Researcher: The target is the archaeal endoribonuclease Nob1.

Target sequence: MKKSEKLILDSVAFISGFPIEGECFTINEVINELKNMYTRTRAEIALSQGKLRILEPSRKEIEKVKRIAAKTGDLLNLSKTDIKLIALAHELNGTLITDDYDIQNVATVMKIKYRGIYERGIKEVFEWKNICKGCGKIFPLNYKGKCDVCGSELKKIAKRSKK

Starting minibinder: QEIDLEKFSFDELFDLAEAIMARIRELRERVPISEEEVEPSDQEIALAQEIERLEELFPRVSRQIRRERREREREEDQ

Modelled complex:
């Protein structure tokens, strides 16, 4: 049986266009921060389709996050919204989508999984290869010289990344 | 031409973040998706460079959004 990953989203994840493709969760404070029509419409559509849910973490989980963030020294660097998102992720055994070091540090101590927004978010436009014109052998991009198999010149080619 | 993000209000930072992402989407539509492995044109390279510049700017804006969120919470608690 394939285990579904529960993703916890902050405002920046929505703004960045992070895919909302099922089992995504957030809190009301995050939704209320989304004022741009494009971003808010995406979130509202995802809510109507059941791909996104708004939940509230328990008081118990919130207090746990506060205690741990105080011990790590991160508490003063975390907003109330941050604390609730971390608490929700812990409660759901989910994955935080964040690039913020303070959140990641607390998540590490609490054994909460996290992934960067840009881990696979904004892909490079080109996927480059350095290839022998004659035989097709692939070389490192910084390789200088001719092919060590057939002596032909190398060329750099790319495909355009799929979004 | 460094942009001074500390001059932006919380709402302006969100507007900027949205504008950056809208521009990235617009530019990416000018580079057709293709499995064909060929040498990119100079125009395609220039578009990719502008996209990269914007992608480097976005994290700076998101960090400032978080700073402003914390600042607003502290002012509300006083």
């Amino acid at each position: 049986m394939k285990k579904s990953e529960k993703l916890i989203l902050d405002s920046v994840a929505f703004i960045s266009g992070f895919p909302i493709e099922g089992e995504c969760f957030t809190i009301n404070e995050v939704i209320n921060e989304l004022k741009n029509m494009y971003t808010r419409t995406r979130a509202e559509i995802a809510l109507s389709q059941g791909k996104l849910r708004i939940l509230e973490p328990s008081r118990k989980e919130i207090e746990k996050v506060k205690r741990i963030a105080a011990k790590t020294g991160d508490l003063l660097n975390l907003s109330k919204t941050d604390i609730k998102l971390i608490a929700l992720a812990h409660e759901l055994n989910g994955t935080l989508i964040t690039d913020d070091y303070d959140i990641q540090n607390v998540a590490t101590v609490m054994k909460i999984k996290y992934r960067g927004i840009y881990e696979r978010g904004i892909k490079e436009v080109f996927e480059w290869k350095n290839i022998c014109k004659g035989c097709g052998k692939i070389f490192p991009l910084n390789y200088k010289g001719k092919c060590d198999v057939c002596g032909s010149e190398l060329k750099k080619i790319a495909k355009r990344s799929k979004k | 031409q460094e942009i001074d993000l500390e001059k932006f209000s919380f709402d302006e930072l969100f507007d900027l973040a949205e504008a950056i992402m809208a521009r990235i989407r617009e530019l990416r539509e000018r580079v057709p998706i293709s499995e064909e492995e060929v040498e990119p044109s100079d125009q395609e390279i220039a578009l990719a460079q502008e996209i990269e510049r914007l992608e480097e700017l976005f994290p700076r804006v998101s960090r400032q959004i978080r700073r402003e969120r914390r600042e607003r919470e502290r002012e509300e608690d006083q």

Modeller: All structures and binding outcomes here are computed predictions, not measurements.

Researcher: What does Arg28Glu/Val31Trp do? The binder's Arg28 hydrogen-bonds to target Lys123's backbone and touches Lys163, while its Val31 meets target Val125 and Arg160.

Modeller: By the model, binding is about as likely as before. Glu28 keeps only Lys163. Trp31 adds target Phe126 and a hydrogen bond to Ser161's backbone, without net benefit. The starting design stays.

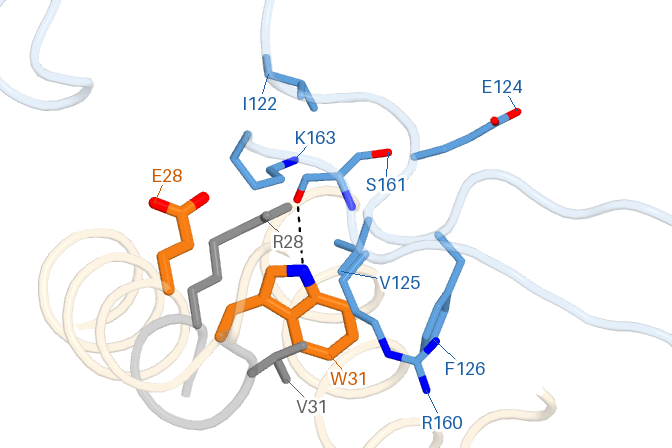
Arg28Glu/Val31Trp near target Val125, Phe126 and Arg160, with old side chains gray, new ones orange and target residues blue. Dashes in these pictures mark polar contacts in a single prediction; only those that persist from model to model count as bonds in the text.

Researcher: And Arg28Glu alone?

Modeller: Again the predicted chance holds level, so the swap is dropped. Glu28 trades its contacts for target Val125 and a salt bridge with Arg120, suggesting that either charge finds partners here.

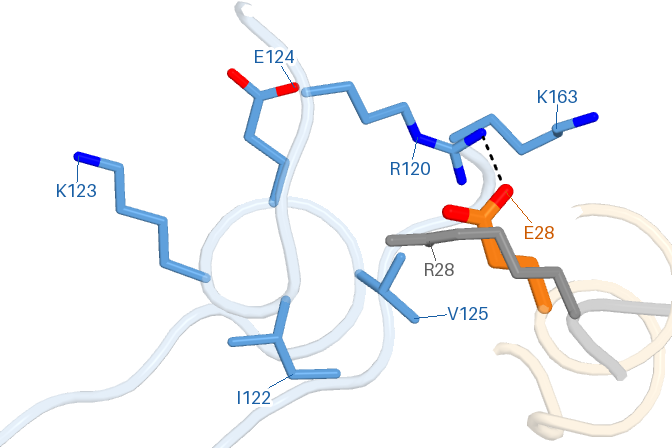
Arg28Glu near target Arg120, Lys123 and Val125.

Researcher: What about Glu44Gln/Arg66Lys? In the binder's second helix, Glu44 touches target Phe126 and pairs with Arg160, and Arg66 pairs with target Asp82 and Asp100.

Modeller: The model finds this mutant no more or less likely to bind, and it is set aside. Gln44 has no lasting contact, so that salt bridge seems dispensable. Lys66 still pairs with Asp100.

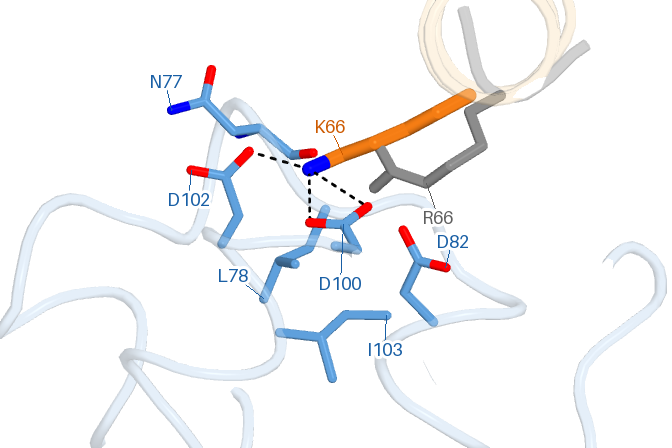
Arg66Lys near target Asn77, Asp82 and Asp100.

Researcher: And Arg66Lys by itself?

Modeller: The predicted odds hardly move, and arginine stays. Lys66 forms salt bridges with target Asp10 and Asp82, so either positive side chain appears to suit this acidic patch.

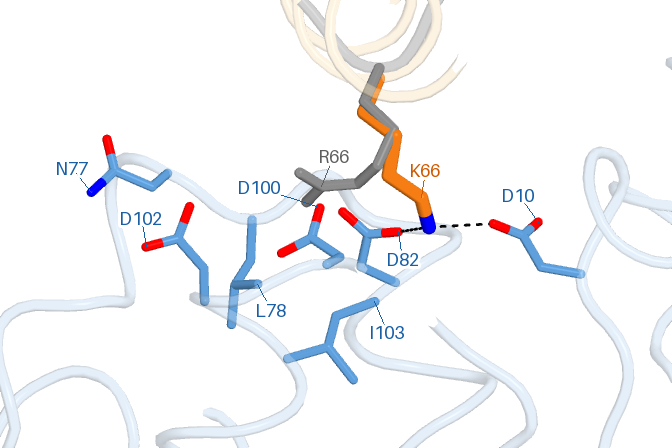
Arg66Lys near target Asp10, Asp82 and Asp100.

Researcher: How does Ala48Tyr/Phe58His fare? In that same helix, Ala48 touches target Val125 and Phe126, and Phe58 rests against target Val12, Ile15, Ser16 and Tyr118.

Modeller: It is less likely to bind, by the model, and is discarded. Tyr48 meets target Phe126 and Trp128, but His58 only grazes Ser16 and Tyr118. Losing hydrophobic contact there is a plausible cause, though neither swap is isolated.

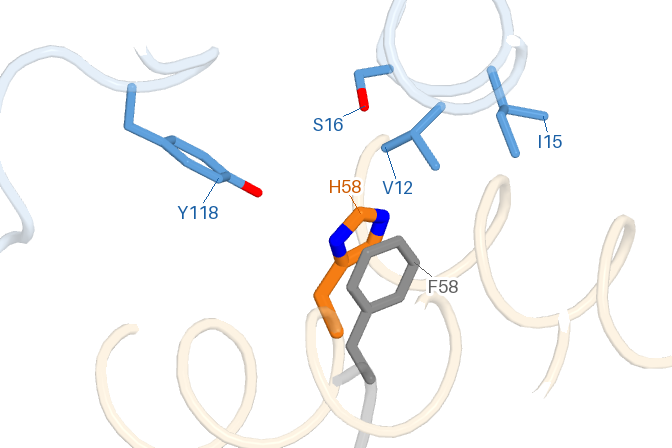
Phe58His near target Val12, Ile15, Ser16 and Tyr118.

Researcher: What about Val31Phe, in the binder's loop, where valine touches target Val125 and Arg160?

Modeller: Binding is predicted to be just about as likely, so valine remains. Phe31 reaches target Phe126, and its backbone hydrogen-bonds to Arg160, but binder Arg28 and Ile33 lose contacts. Extra bulk seems to bring no net gain.

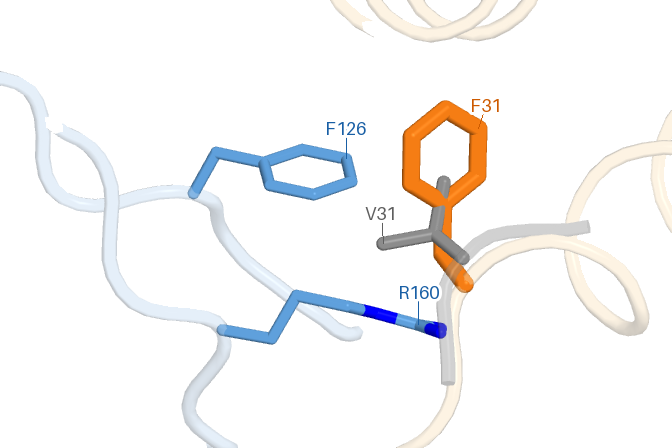
Val31Phe near target Phe126 and Arg160, with the old binder overlaid on the new pose.

Researcher: And Glu55Gln? The binder's Glu55, on the second helix, lies against target Ile122.

Modeller: This mutant is more likely to bind, by the model, and becomes the best design so far. Gln55 hydrogen-bonds to the backbone of target Ile122 and Lys123. Its amide can donate hydrogen bonds, and shedding a negative charge near target Glu124 may also help.

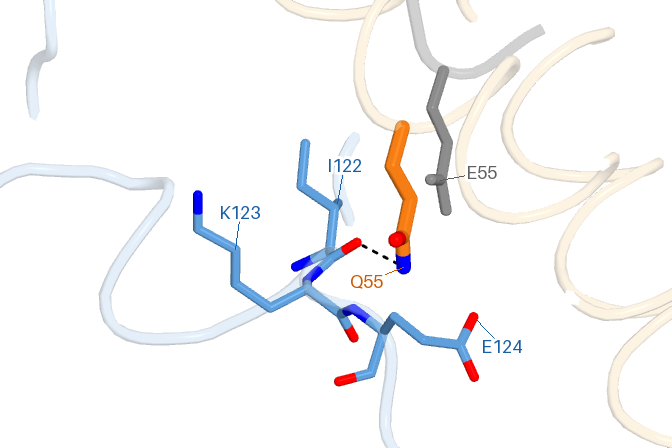
Glu55Gln near target Ile122, Lys123 and Glu124.

Researcher: On that design, what does Pro40Tyr do? The binder's loop proline touches target Trp128 and Ile157.

Modeller: The modelled likelihood of binding rises, making this the best design so far. Tyr40 lies against target Phe126, Trp128 and Ala158 and forms a backbone hydrogen bond with Lys156. Its ring probably suits the aromatic patch, and unlike proline it has a backbone NH to offer.

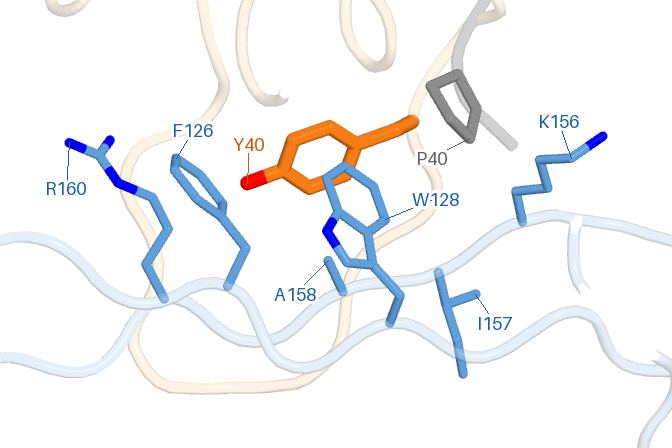
Pro40Tyr near target Phe126, Trp128, Lys156 and Ala158.

Researcher: What about Glu18Leu? In the binder's first helix, Glu18 touches target Ile15 and Asn36 and hydrogen-bonds to Thr39.

Modeller: The model makes it less likely to bind, so glutamate stays. Leu18 touches the same residues but cannot make the hydrogen bond, which may explain the decline.

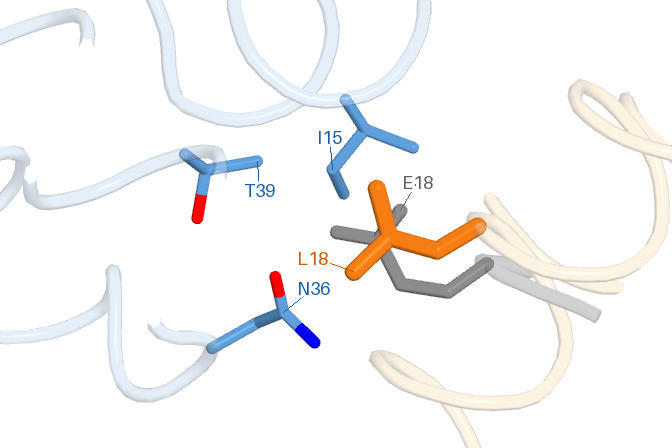
Glu18Leu near target Ile15, Asn36 and Thr39.

Researcher: And Glu39Leu, where the binder's loop meets target Lys155?

Modeller: The predicted chance is essentially unchanged, and the swap is not kept. Leu39 retains Lys155 and adds target Ile157, so the charge seems unnecessary here.

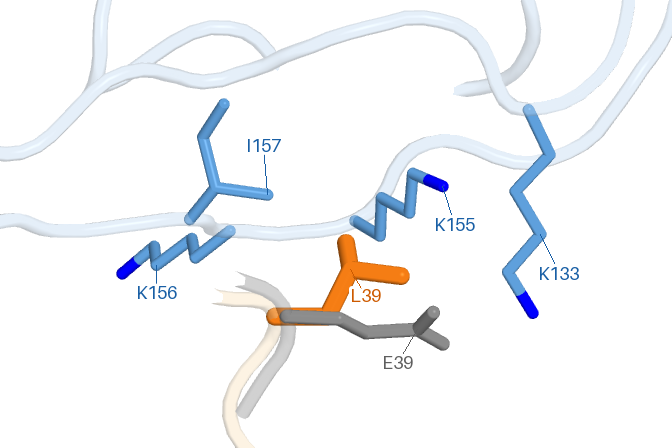
Glu39Leu near target Lys155 and Ile157.

Researcher: How about Phe10Tyr/Met21Tyr, in the binder's first helix? Phe10 only brushes target Glu33, while Met21 sits against target Ile15 and Ser16.

Modeller: By the model, this mutant is far less likely to bind, and it is dropped. Tyr10 hydrogen-bonds to Glu33, while Tyr21 leaves Ile15 and touches target Ser16 and Gly17. A rigid ring may fit worse than flexible methionine, but either swap could be responsible.

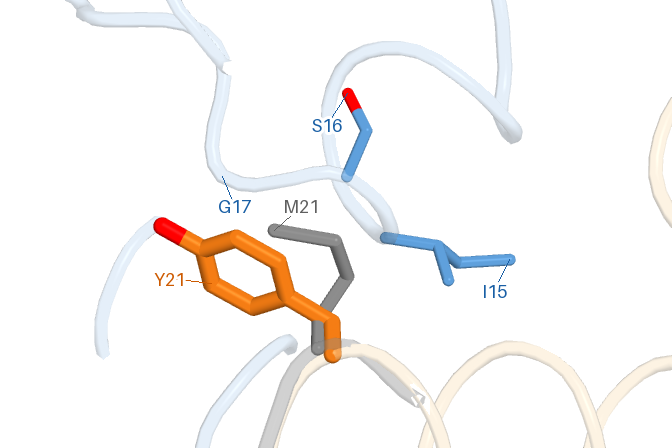
Met21Tyr near target Ile15, Ser16 and Gly17.

Researcher: What does Glu71Arg/Glu73Asp do? Late in the binder's second helix, Glu71 has no stable target contact, while Glu73 touches target Ser79 and Lys80 and hydrogen-bonds to the latter's backbone.

Modeller: Binding becomes more likely in the model, so this is now the best design so far. Arg71 also lacks a partner, and Asp73 keeps the old contacts. Nearby, binder Glu76 gains a salt bridge with target Lys80, and binder Arg69 a hydrogen bond to target Ser11. The helix may sit better, but neither swap's own contacts explain the gain.

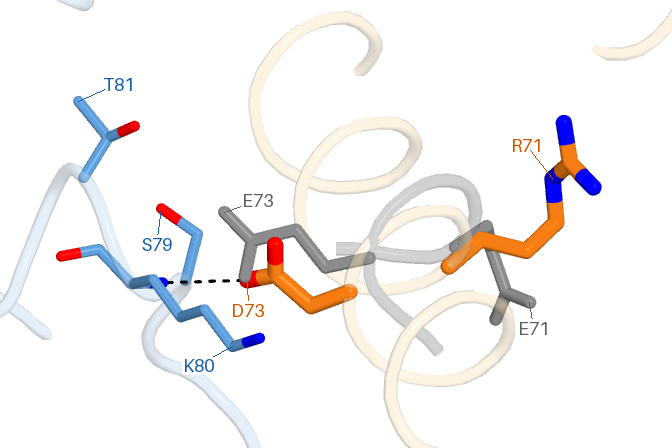
Glu71Arg/Glu73Asp with target Ser79, Lys80 and Thr81.

Researcher: And Arg25Gly? The binder's Arg25, in the first helix, leans on target Tyr38.

Modeller: That leaves it less likely to bind, by the model, so arginine stays. Gly25 loses the contact, and glycine may also loosen the helix.

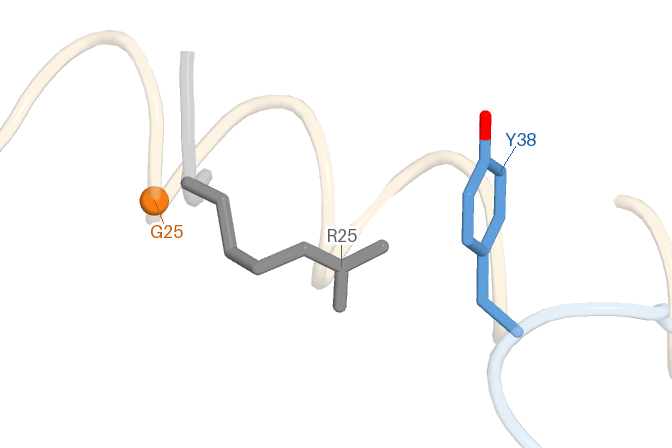
Arg25Gly near target Tyr38.

Researcher: What about Arg25Lys/Ile51Thr? Besides Arg25 against target Tyr38, this changes the binder's Ile51, which meets target Glu124 and Phe126.

Modeller: The predicted chance of binding falls, and neither swap is kept. Both new residues lack lasting target contacts. Lysine has no flat guanidinium group to lay against a ring, and threonine offers less hydrophobic surface, so either could contribute.

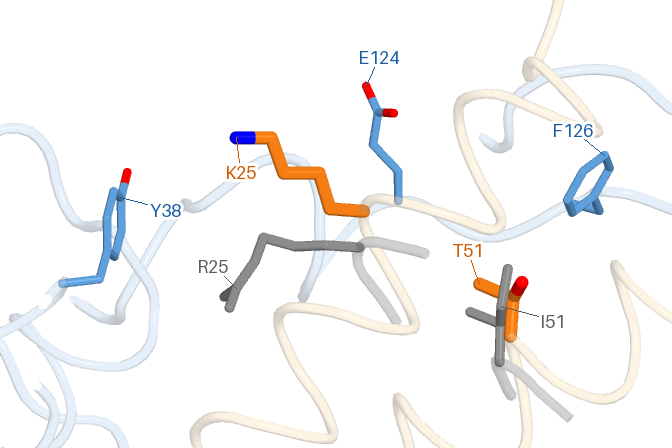
Arg25Lys/Ile51Thr near target Tyr38, Glu124 and Phe126.

Researcher: And Gln55Phe? The binder's Gln55 now touches target Lys123 and Glu124, hydrogen-bonding to the latter's backbone.

Modeller: The model rates it about as likely to bind, so glutamine stays. Phe55 loses the hydrogen bond but spreads across target Tyr118, Ile122, Lys123 and Glu124. Broader packing may compensate, or being uncharged may be what matters.

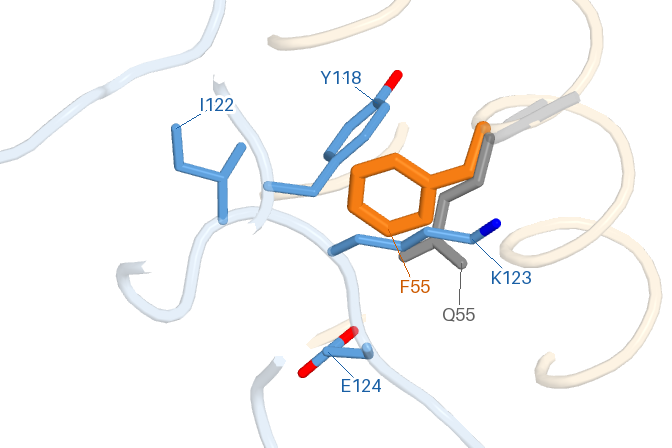
Gln55Phe near target Tyr118, Ile122, Lys123 and Glu124.

Researcher: Which design comes out best overall?

Modeller: The one carrying Pro40Tyr/Glu55Gln/Glu71Arg/Glu73Asp. By the model, it is far more likely to bind than the start, and its interface is confidently predicted.

Final sequence: QEIDLEKFSFDELFDLAEAIMARIRELRERVPISEEEVEYSDQEIALAQEIERLQELFPRVSRQIRRERRRRDREEDQ

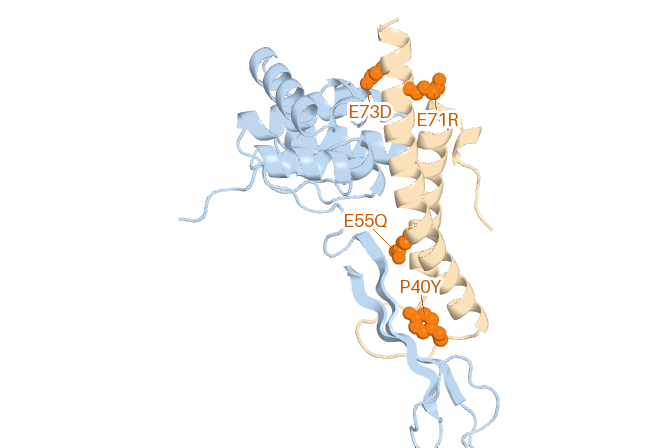
The whole final complex, with the target pale blue, the binder pale orange and side chains differing from the start as orange spheres.

Researcher: So what does this target want from a binder?

Modeller: The predictions favor hydrophobic side chains at binder positions 14, 21 and 58 around target Ile15, a hydrogen-bonding Glu18 by target Thr39, and Arg25 against target Tyr38. They favor a loop that pairs its backbone with the target's Lys156 to Arg160 strand, an aromatic Tyr40 against target Phe126 and Trp128, and an uncharged residue at binder position 55.

Positive side chains at binder positions 66 and 69 suit the acidic patch around target Asp82, while the binder's acidic 73, 76 and 77 meet target Lys80. Asp73 is favored together with Arg71. Binder positions 28, 31, 39 and 44 appear tolerant.

The predictions argue against Glu18Leu, Arg25Gly, Ala48Tyr/Phe58His, Arg25Lys/Ile51Thr and especially Phe10Tyr/Met21Tyr, though blame within each pair remains unresolved.